The target was UPF0102 protein BN491_01312, from Eubacteriales.

Target sequence: MERLNIENGSKQQRIGARGERLARLYLRLHGYRILQRNYRVAHKEIDIIAKKGSTVAFVEVKTALDSKELPPMLRVGSAKRANMAYAAKYFAANYRQKAVYYRFDIIEVILSEHKIRHIENAFTI

Starting nanobody, numbered sequentially along the chain: QVQLVESGGGLVQAGGSLRLSCAASGITSIIEGMGWYRQAPGKERELVAGISYFIRSTYYADSVKGRFTISRDNAKNTVYLQMNSLKPEDTAVYYCAAASGDEDDLEYWGQGTQVTVSS

The two are predicted to dock like this:
């Protein structure tokens, strides 16, 4: 039981890391420039900060092996949204670019189905 | 390490066509996607066309949509950019880029090939 839990934990880490790499590649191949990855402020984290045109997207990546394992889009919990908002506000204050729009996106990666779903403006703060 | 070699650039009159090739070698892991970028003098490098092997899809910048086609030949580890109805504003150095599953946000890049479209 402990050995299986350890193996599952290491497997979950590899799955999440692959999902984040695929999401960054997806963004690059859709005309985004990656500004930051794993951006952290006061232990609050944003998985990807990316820019396309005048828009900066703060992206949460959700990775699953199978689509049955993904919660509905609305299940980015309030604590996670608050953490992202804190880090996003800090980033925006230090970015200081004119005529830039900010939004929060979700990218869902389903590894076994070879699918990526990019949900622009997935939530607001 | 993955090495990318572009070819097929050159001088062409407006309305003409060119086919760029990008041959990849030194592949030690799965390539998950490839793209064509271009950079005109004084401008930032921009994505022109991309192909994701994971989701089996293509992307085109609005400025080239309908005129350019990206394709791949898995047997030769080669990606192509067919460029039709070329315009002077397509003049740039064109770069091939690739990403592998092992790459931690680093993309492999070719040295570039010049495309010049005369009016």
């Amino acid at each position: 039981m402990e050995r299986l839990n350890i193996e599952n934990g290491s497997k979950q880490q590899r799955i999440g890391a692959r999902g984040e790499r695929l999401a960054r590649l997806y963004l690059r191949l859709h005309g985004y420039r990656i500004l930051q990855r794993n951006y952290r402020v006061a232990h609050k984290e944003i998985d990807i900060i990316a820019k396309k045109g005048s828009t900066v997207a703060f992206v949460e990546v959700k990775t699953a092996l199978d689509s049955k394992e993904l919660p509905p889009m609305l299940r980015v919990g309030s604590a996670k949204r608050a953490n992202m908002a804190y880090a996003a506000k800090y980033f925006a204050a230090n970015y200081r670019q004119k005529a830039v729009y900010y939004r929060f996106d979700i990218i869902e990666v389903i590894l076994s189905e070879h699918k990526i779903r990019h949900i622009e403006n997935a939530f607001t703060i | 390490q993955v090495q990318l070699v572009e070819s097929g650039g050159g001088l062409v009159q407006a309305g003409g066509s060119l086919r760029l090739s990008c041959a990849a070698s030194g592949i030690t892991s799965i390539i998950e996607g490839m793209g064509w970028y271009r950079q005109a003098p004084g401008k930032e490098r921009e994505l022109v066309a991309g192909i994701s092997y994971f989701i089996r899809s293509t992307y085109y910048a609005d400025s080239v949509k309908g005129r350019f086609t990206i394709s791949r030949d898995n047997a030769k580890n080669t990606v192509y950019l067919q460029m039709n109805s070329l315009k002077p504003e397509d003049t740039a150095v064109y770069y091939c880029a690739a990403a592998s599953g092992d790459e931690d946000d680093l993309e492999y890049w070719g040295q570039g090939t010049q495309v010049t479209v005369s009016s």

All structures and outcomes below were computed, and none was confirmed by experiment.

The first mutant combined A99->F and G101->A in the binder's CDR3. A99 had rested on target L25, and the backbone of G101 had hydrogen-bonded to target R21. The pair was predicted to strengthen binding and became the current lead. F99 reached target L29 as well as L25, while A101 packed against target R21 and L22 and made backbone hydrogen bonds to R18 and R21. Fuller coverage of these helical leucines probably helped, though neither substitution was tested alone.

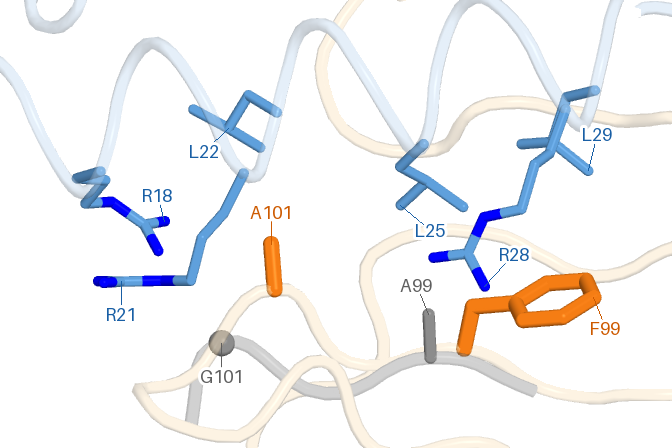
G101->A and A99->F near target R18, R21, L22, L25 and L29, with old side chains in gray, new ones in orange and target residues in blue. In every panel, a dashed line is a polar contact in that particular model; the description keeps to bonds found in a majority of the models.

Next came I55->L in CDR2 with A101->W. I55 had contacted target Y26, K115 and I116, and A101 had sat against target R21 and L22. This mutant underperformed the current lead in silico. L55 no longer reached K115, and W101 leaned on target R18, giving up the backbone bond to it and the packing on R21 and L22. Tryptophan may have been too bulky, but either substitution could have been responsible.

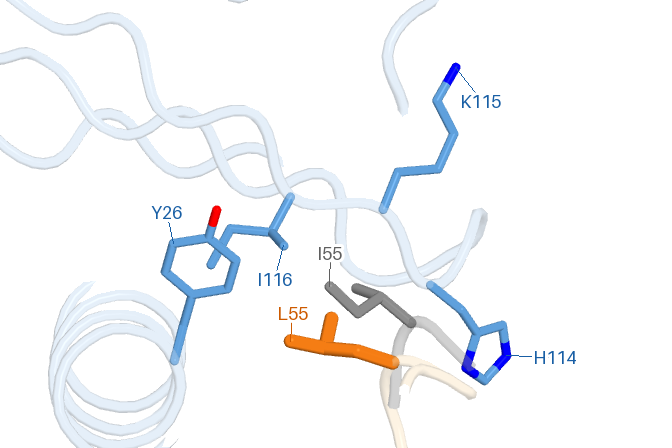
I55->L beside target Y26, H114, K115 and I116.

A101->Y was then made alone, replacing the alanine that engaged target R18, R21 and L22. The calculation disfavored it. Y101 kept its hold on R21 and met target L25, but lost the L22 contact and the backbone bond to R18. A small side chain probably let the loop lie closer to the helix.

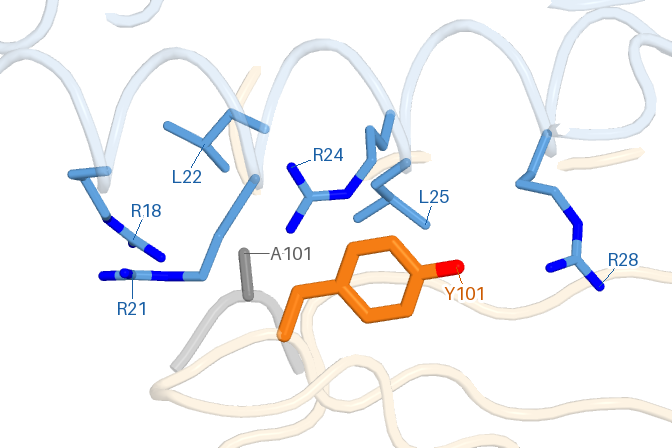
A101->Y among target R18, R21, L22 and L25.

E32->Y in CDR1 was paired with F99->P. E32 had formed a salt bridge with target R18 and touched L22 and L25, while F99 had covered target L25 and L29. Binding was predicted to weaken greatly. Y32 only grazed the target, P99 retained just L25, and binder A101 lost its contacts with target R21. Proline may have distorted CDR3, although its effect could not be separated from that of the tyrosine.

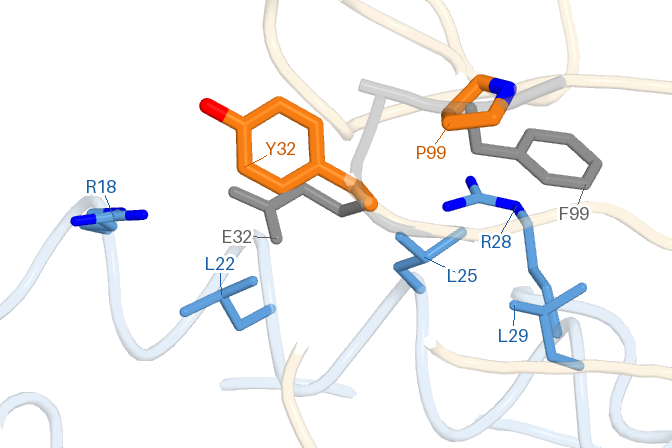
E32->Y and F99->P with target R18, L22, L25, R28 and L29.

Another mutant carried G33->D and F54->Y. G33 had lain just within reach of target L25 and L29, and F54 had nestled against target L22, L111, H114 and I116. The combination was predicted to be strongly deleterious. Y54 kept most of that packing and hydrogen-bonded to the L111 backbone. D33 pressed on L25, and binder F99 lost target L29. A carboxylate forced against a nonpolar patch was a plausible cause, but it was not isolated.

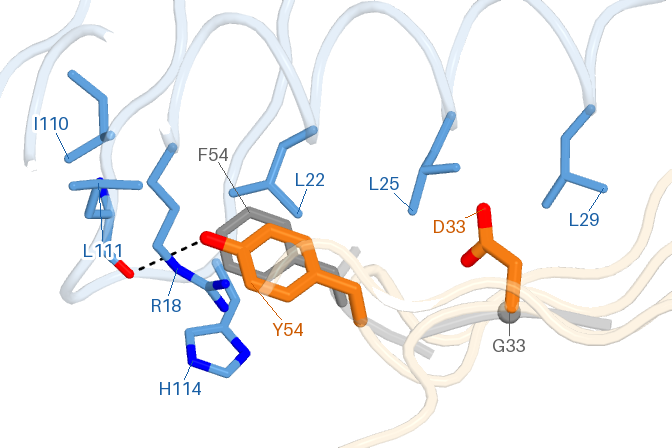
F54->Y and G33->D near target L22, L25, L29, L111 and H114.

Y59->T and F99->V replaced two aromatic residues. Y59 had lain on target L29 and H30 and hydrogen-bonded to K52, and F99 had spanned target L25 and L29. In silico, the mutant underperformed. T59 kept H30 and bonded to the L29 backbone but lost K52, while V99 reached only L25. Both positions had stopped packing on L29, which likely outweighed a new salt bridge from binder D105 to target R28.

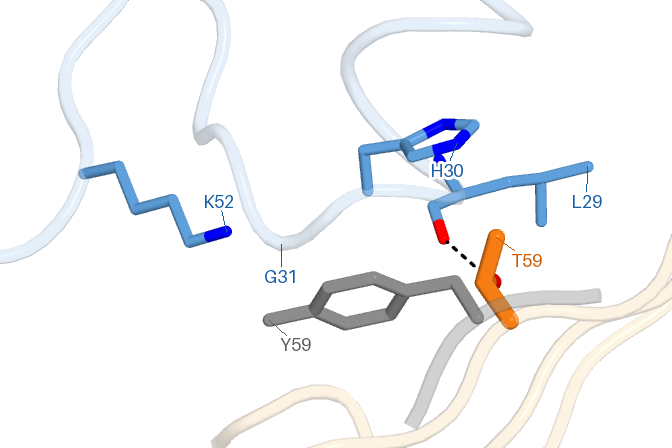
Y59->T beside target L29, H30, G31 and K52.

I30->L altered a CDR1 residue with no consistent target contact. It was predicted to be neutral and was not kept. L30 also stayed clear of the target, which probably explained the indifference.

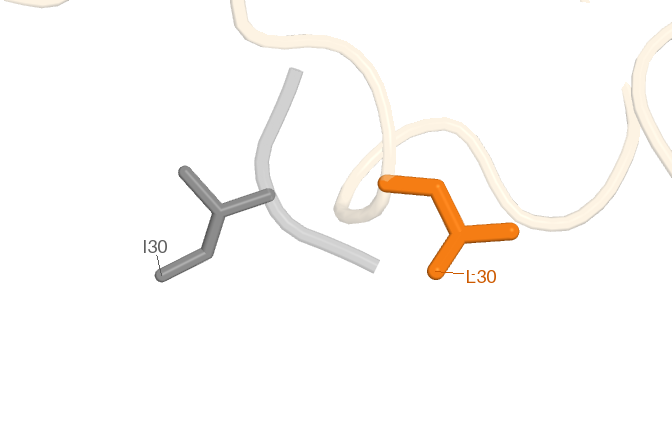
I30->L, with no target residue near enough to draw.

F54->D put an acid in place of the ring that touched target L22, L111, H114 and I116. The substitution was predicted to weaken binding. D54 made a salt bridge with target R18 and hydrogen bonds to H114, but the nonpolar packing disappeared. Those polar bonds may not have repaid the cost of stripping water from a charge beside a hydrophobic surface.

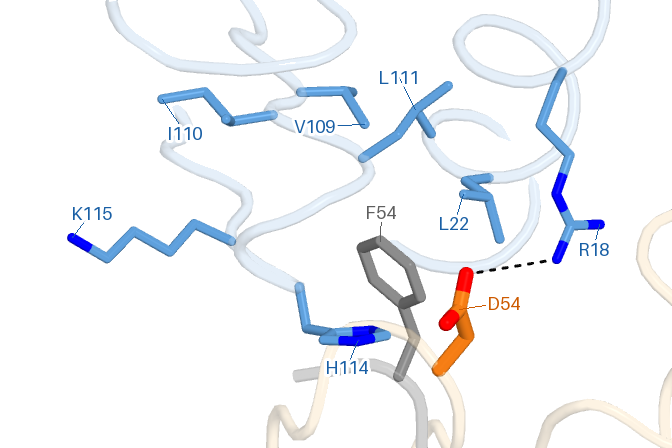
F54->D with target R18, L22, L111 and H114.

G35->N was tried together with E103->D. G35 had only brushed target L29, as E103 had target R21. The calculation strongly disfavored the pair. N35 packed on L29 and bonded to its backbone, and the D103 backbone bonded to target R28. However, binder E32 lost its salt bridge to target R18, binder L47 its packing on L29, and binder Y59 its bond to target K52. A side chain at position 35 may have displaced its neighbors.

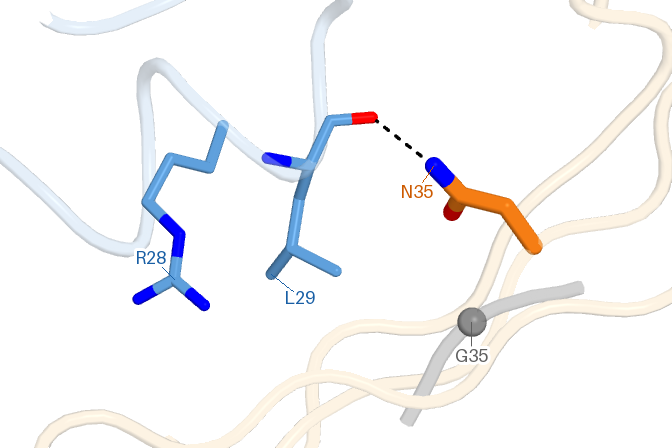
G35->N next to target R28 and L29.

F54->T and Y59->T changed two CDR2 rings, the first lying on target L22, L111, H114 and I116 and the second engaging target L29, H30 and K52. Predicted binding was about unchanged, and the current lead stayed. T54 made only a backbone bond to H114, T59 hydrogen-bonded to H30 and the L29 backbone, and binder I55 picked up target L22 and L25. This repacking may have compensated for the missing rings. The result also suggested that charge had been the trouble with F54->D, and that F99->V had contributed to the earlier loss with Y59->T.

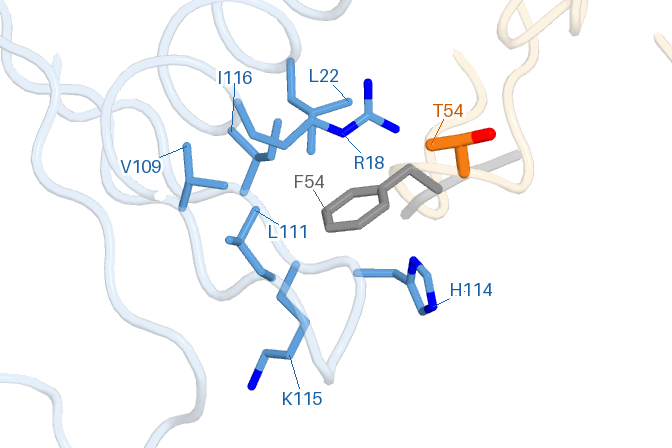
F54->T near target L22, L111, H114 and I116.

D105->E lengthened a CDR3 acid that formed salt bridges with target R24 and R37. It outperformed the current lead in silico and was carried forward. E105 preserved both bridges and also lay against target R21. The extra methylene probably supplied the reach for that contact.

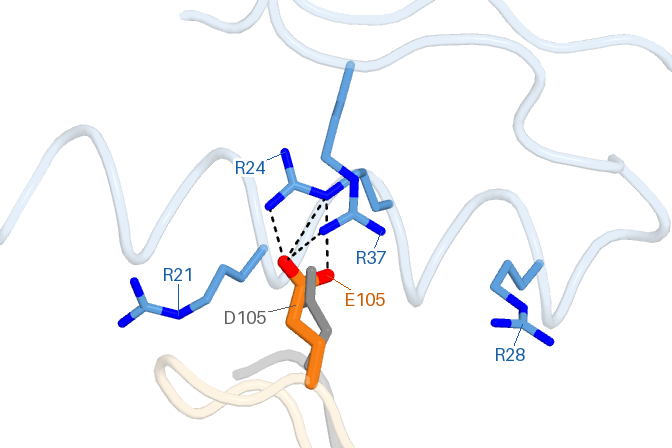
D105->E among target R21, R24, R28 and R37.

G33->Y and G35->R replaced two CDR1 glycines, both in faint contact with target L29 and G33 also with L25. A large weakening of binding was predicted. The nanobody could not be placed reliably on the target, so no new contacts could be read. There was presumably too little room for such large side chains.

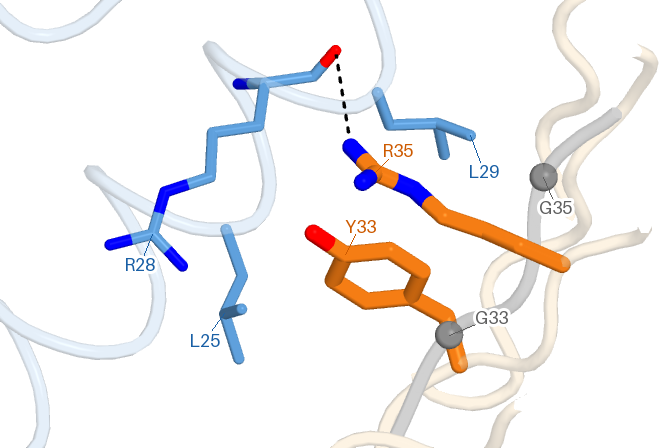
G33->Y and G35->R with target L25, R28 and L29.

G35->R was also combined with G50->T in CDR2, where both glycines had skimmed target L29. This mutant underperformed by a wide margin in silico. Neither new residue made more than glancing contact, the nanobody shifted, and its framework residue L47 came away from target L29, H30 and G31. The glycines likely mattered for the space they left around L29.

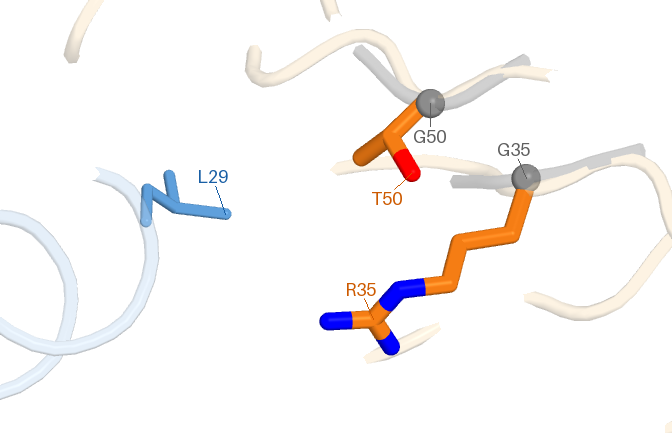
G35->R and G50->T near target L29, with the old binder superimposed on the new pose.

S52->F and I55->D were made together in CDR2. S52 had scarcely reached target L29, whereas I55 had packed against target Y26, K115 and I116. The pair was predicted to be beneficial and became the current lead. F52 contacted target L22, L25, Y26, L29 and I116, while D55 hardly engaged the target. Binder F54 gained target V109 and K115, and binder S57 bonded to target H30, although binder L47 and Y59 lost some contacts. The new ring plausibly filled a hydrophobic hollow between helix and strand, taking over from I55, but no mutant separated the two substitutions.

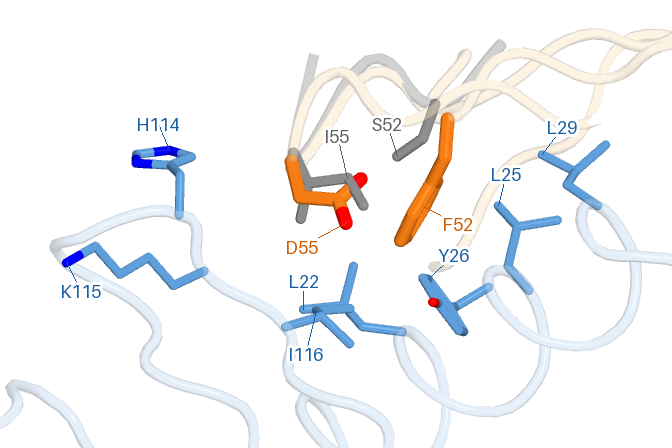
S52->F and I55->D with target L22, L25, Y26, L29, K115 and I116.

F99->D was then paired with the reversion A101->G. In the current lead, F99 lay across target L25, R28 and L29, and A101 packed on target R21 with backbone bonds to R18 and R21. The mutant was disfavored by the calculation. D99 kept L25 and formed a salt bridge with R28 but lost L29, and G101 made only faint contacts. Binder D102 and E105 also lost their contacts with R21. The added charge pairing apparently did not make up for a more loosely seated loop.

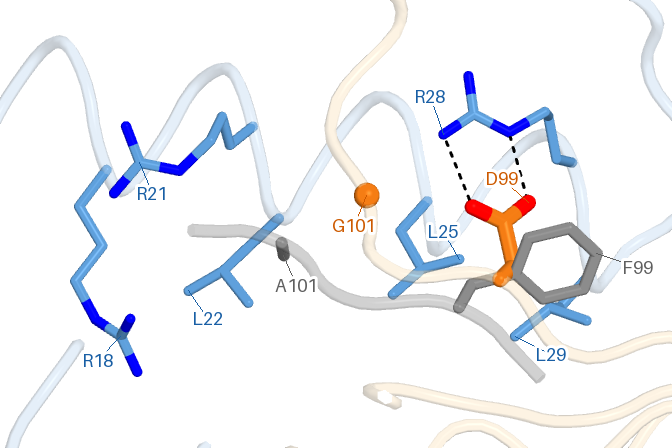
A101->G and F99->D near target R18, R21, L25, R28 and L29.

E32->N and the reversion E105->D changed two acids. E32 had paired with target R18, and E105 with target R24 and R37 while touching R21. The net effect was predicted to be neutral, so neither was adopted. N32 lost the salt bridge, D105 kept both of its own but lost R21, and binder A101 gained target L25. The contacts did not clearly explain why undoing the earlier gain at position 105 had no evident cost here.

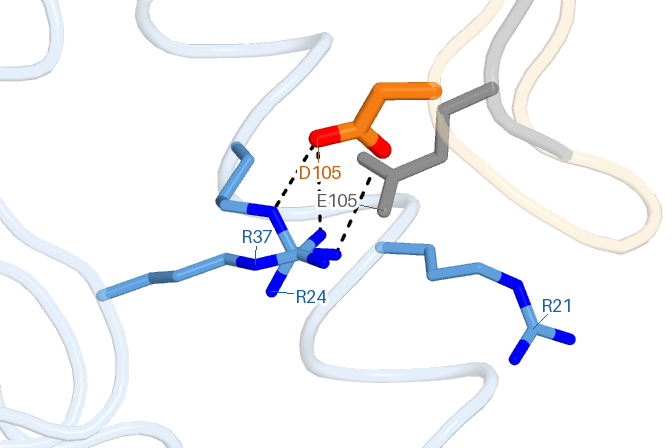
E105->D beside target R21, R24 and R37.

The best design carried S52->F, I55->D, A99->F, G101->A and D105->E. It far outperformed the starting nanobody in silico, and its interface was predicted with confidence.

Final sequence: QVQLVESGGGLVQAGGSLRLSCAASGITSIIEGMGWYRQAPGKERELVAGIFYFDRSTYYADSVKGRFTISRDNAKNTVYLQMNSLKPEDTAVYYCAAFSADEDELEYWGQGTQVTVSS

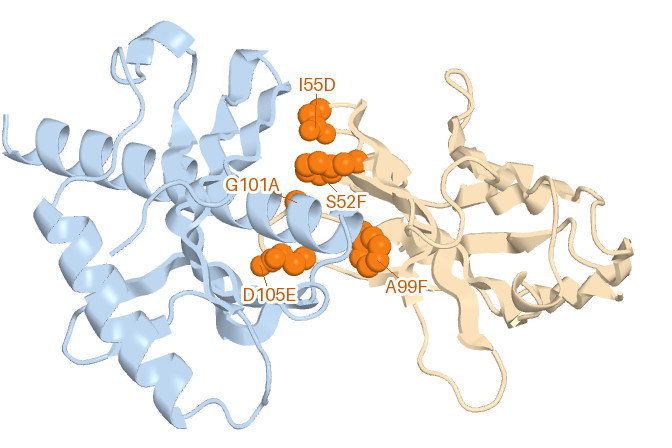
The whole final complex, with the target in pale blue, the binder in pale orange and side chains that differ from the start as orange spheres.

Overall, the predictions favored a binder that covered the target's hydrophobic patch of L22, L25, Y26, L29 and I116 and met the neighboring arginines with acids and backbone hydrogen bonds. On the binder, that meant phenylalanine at 52 and 99, each introduced alongside another substitution, and a small alanine at 101 against target R18 and R21. An acid at binder position 105 paired with target R24 and R37, with glutamate preferred in the one direct comparison, and binder E107 paired with target R28. Binder F54 and Y59 extended the packing, though replacing both with threonine was tolerated in an earlier lead, and the salt bridge from binder E32 appeared dispensable in one combination. The predictions disfavored large aromatics at binder position 101, aspartate at 54, and mutants that removed the ring at 99. They ran strongly against every mutant that put a side chain on binder G33, G35 or G50, always as part of a pair, which suggested keeping these glycines to leave room for target L29.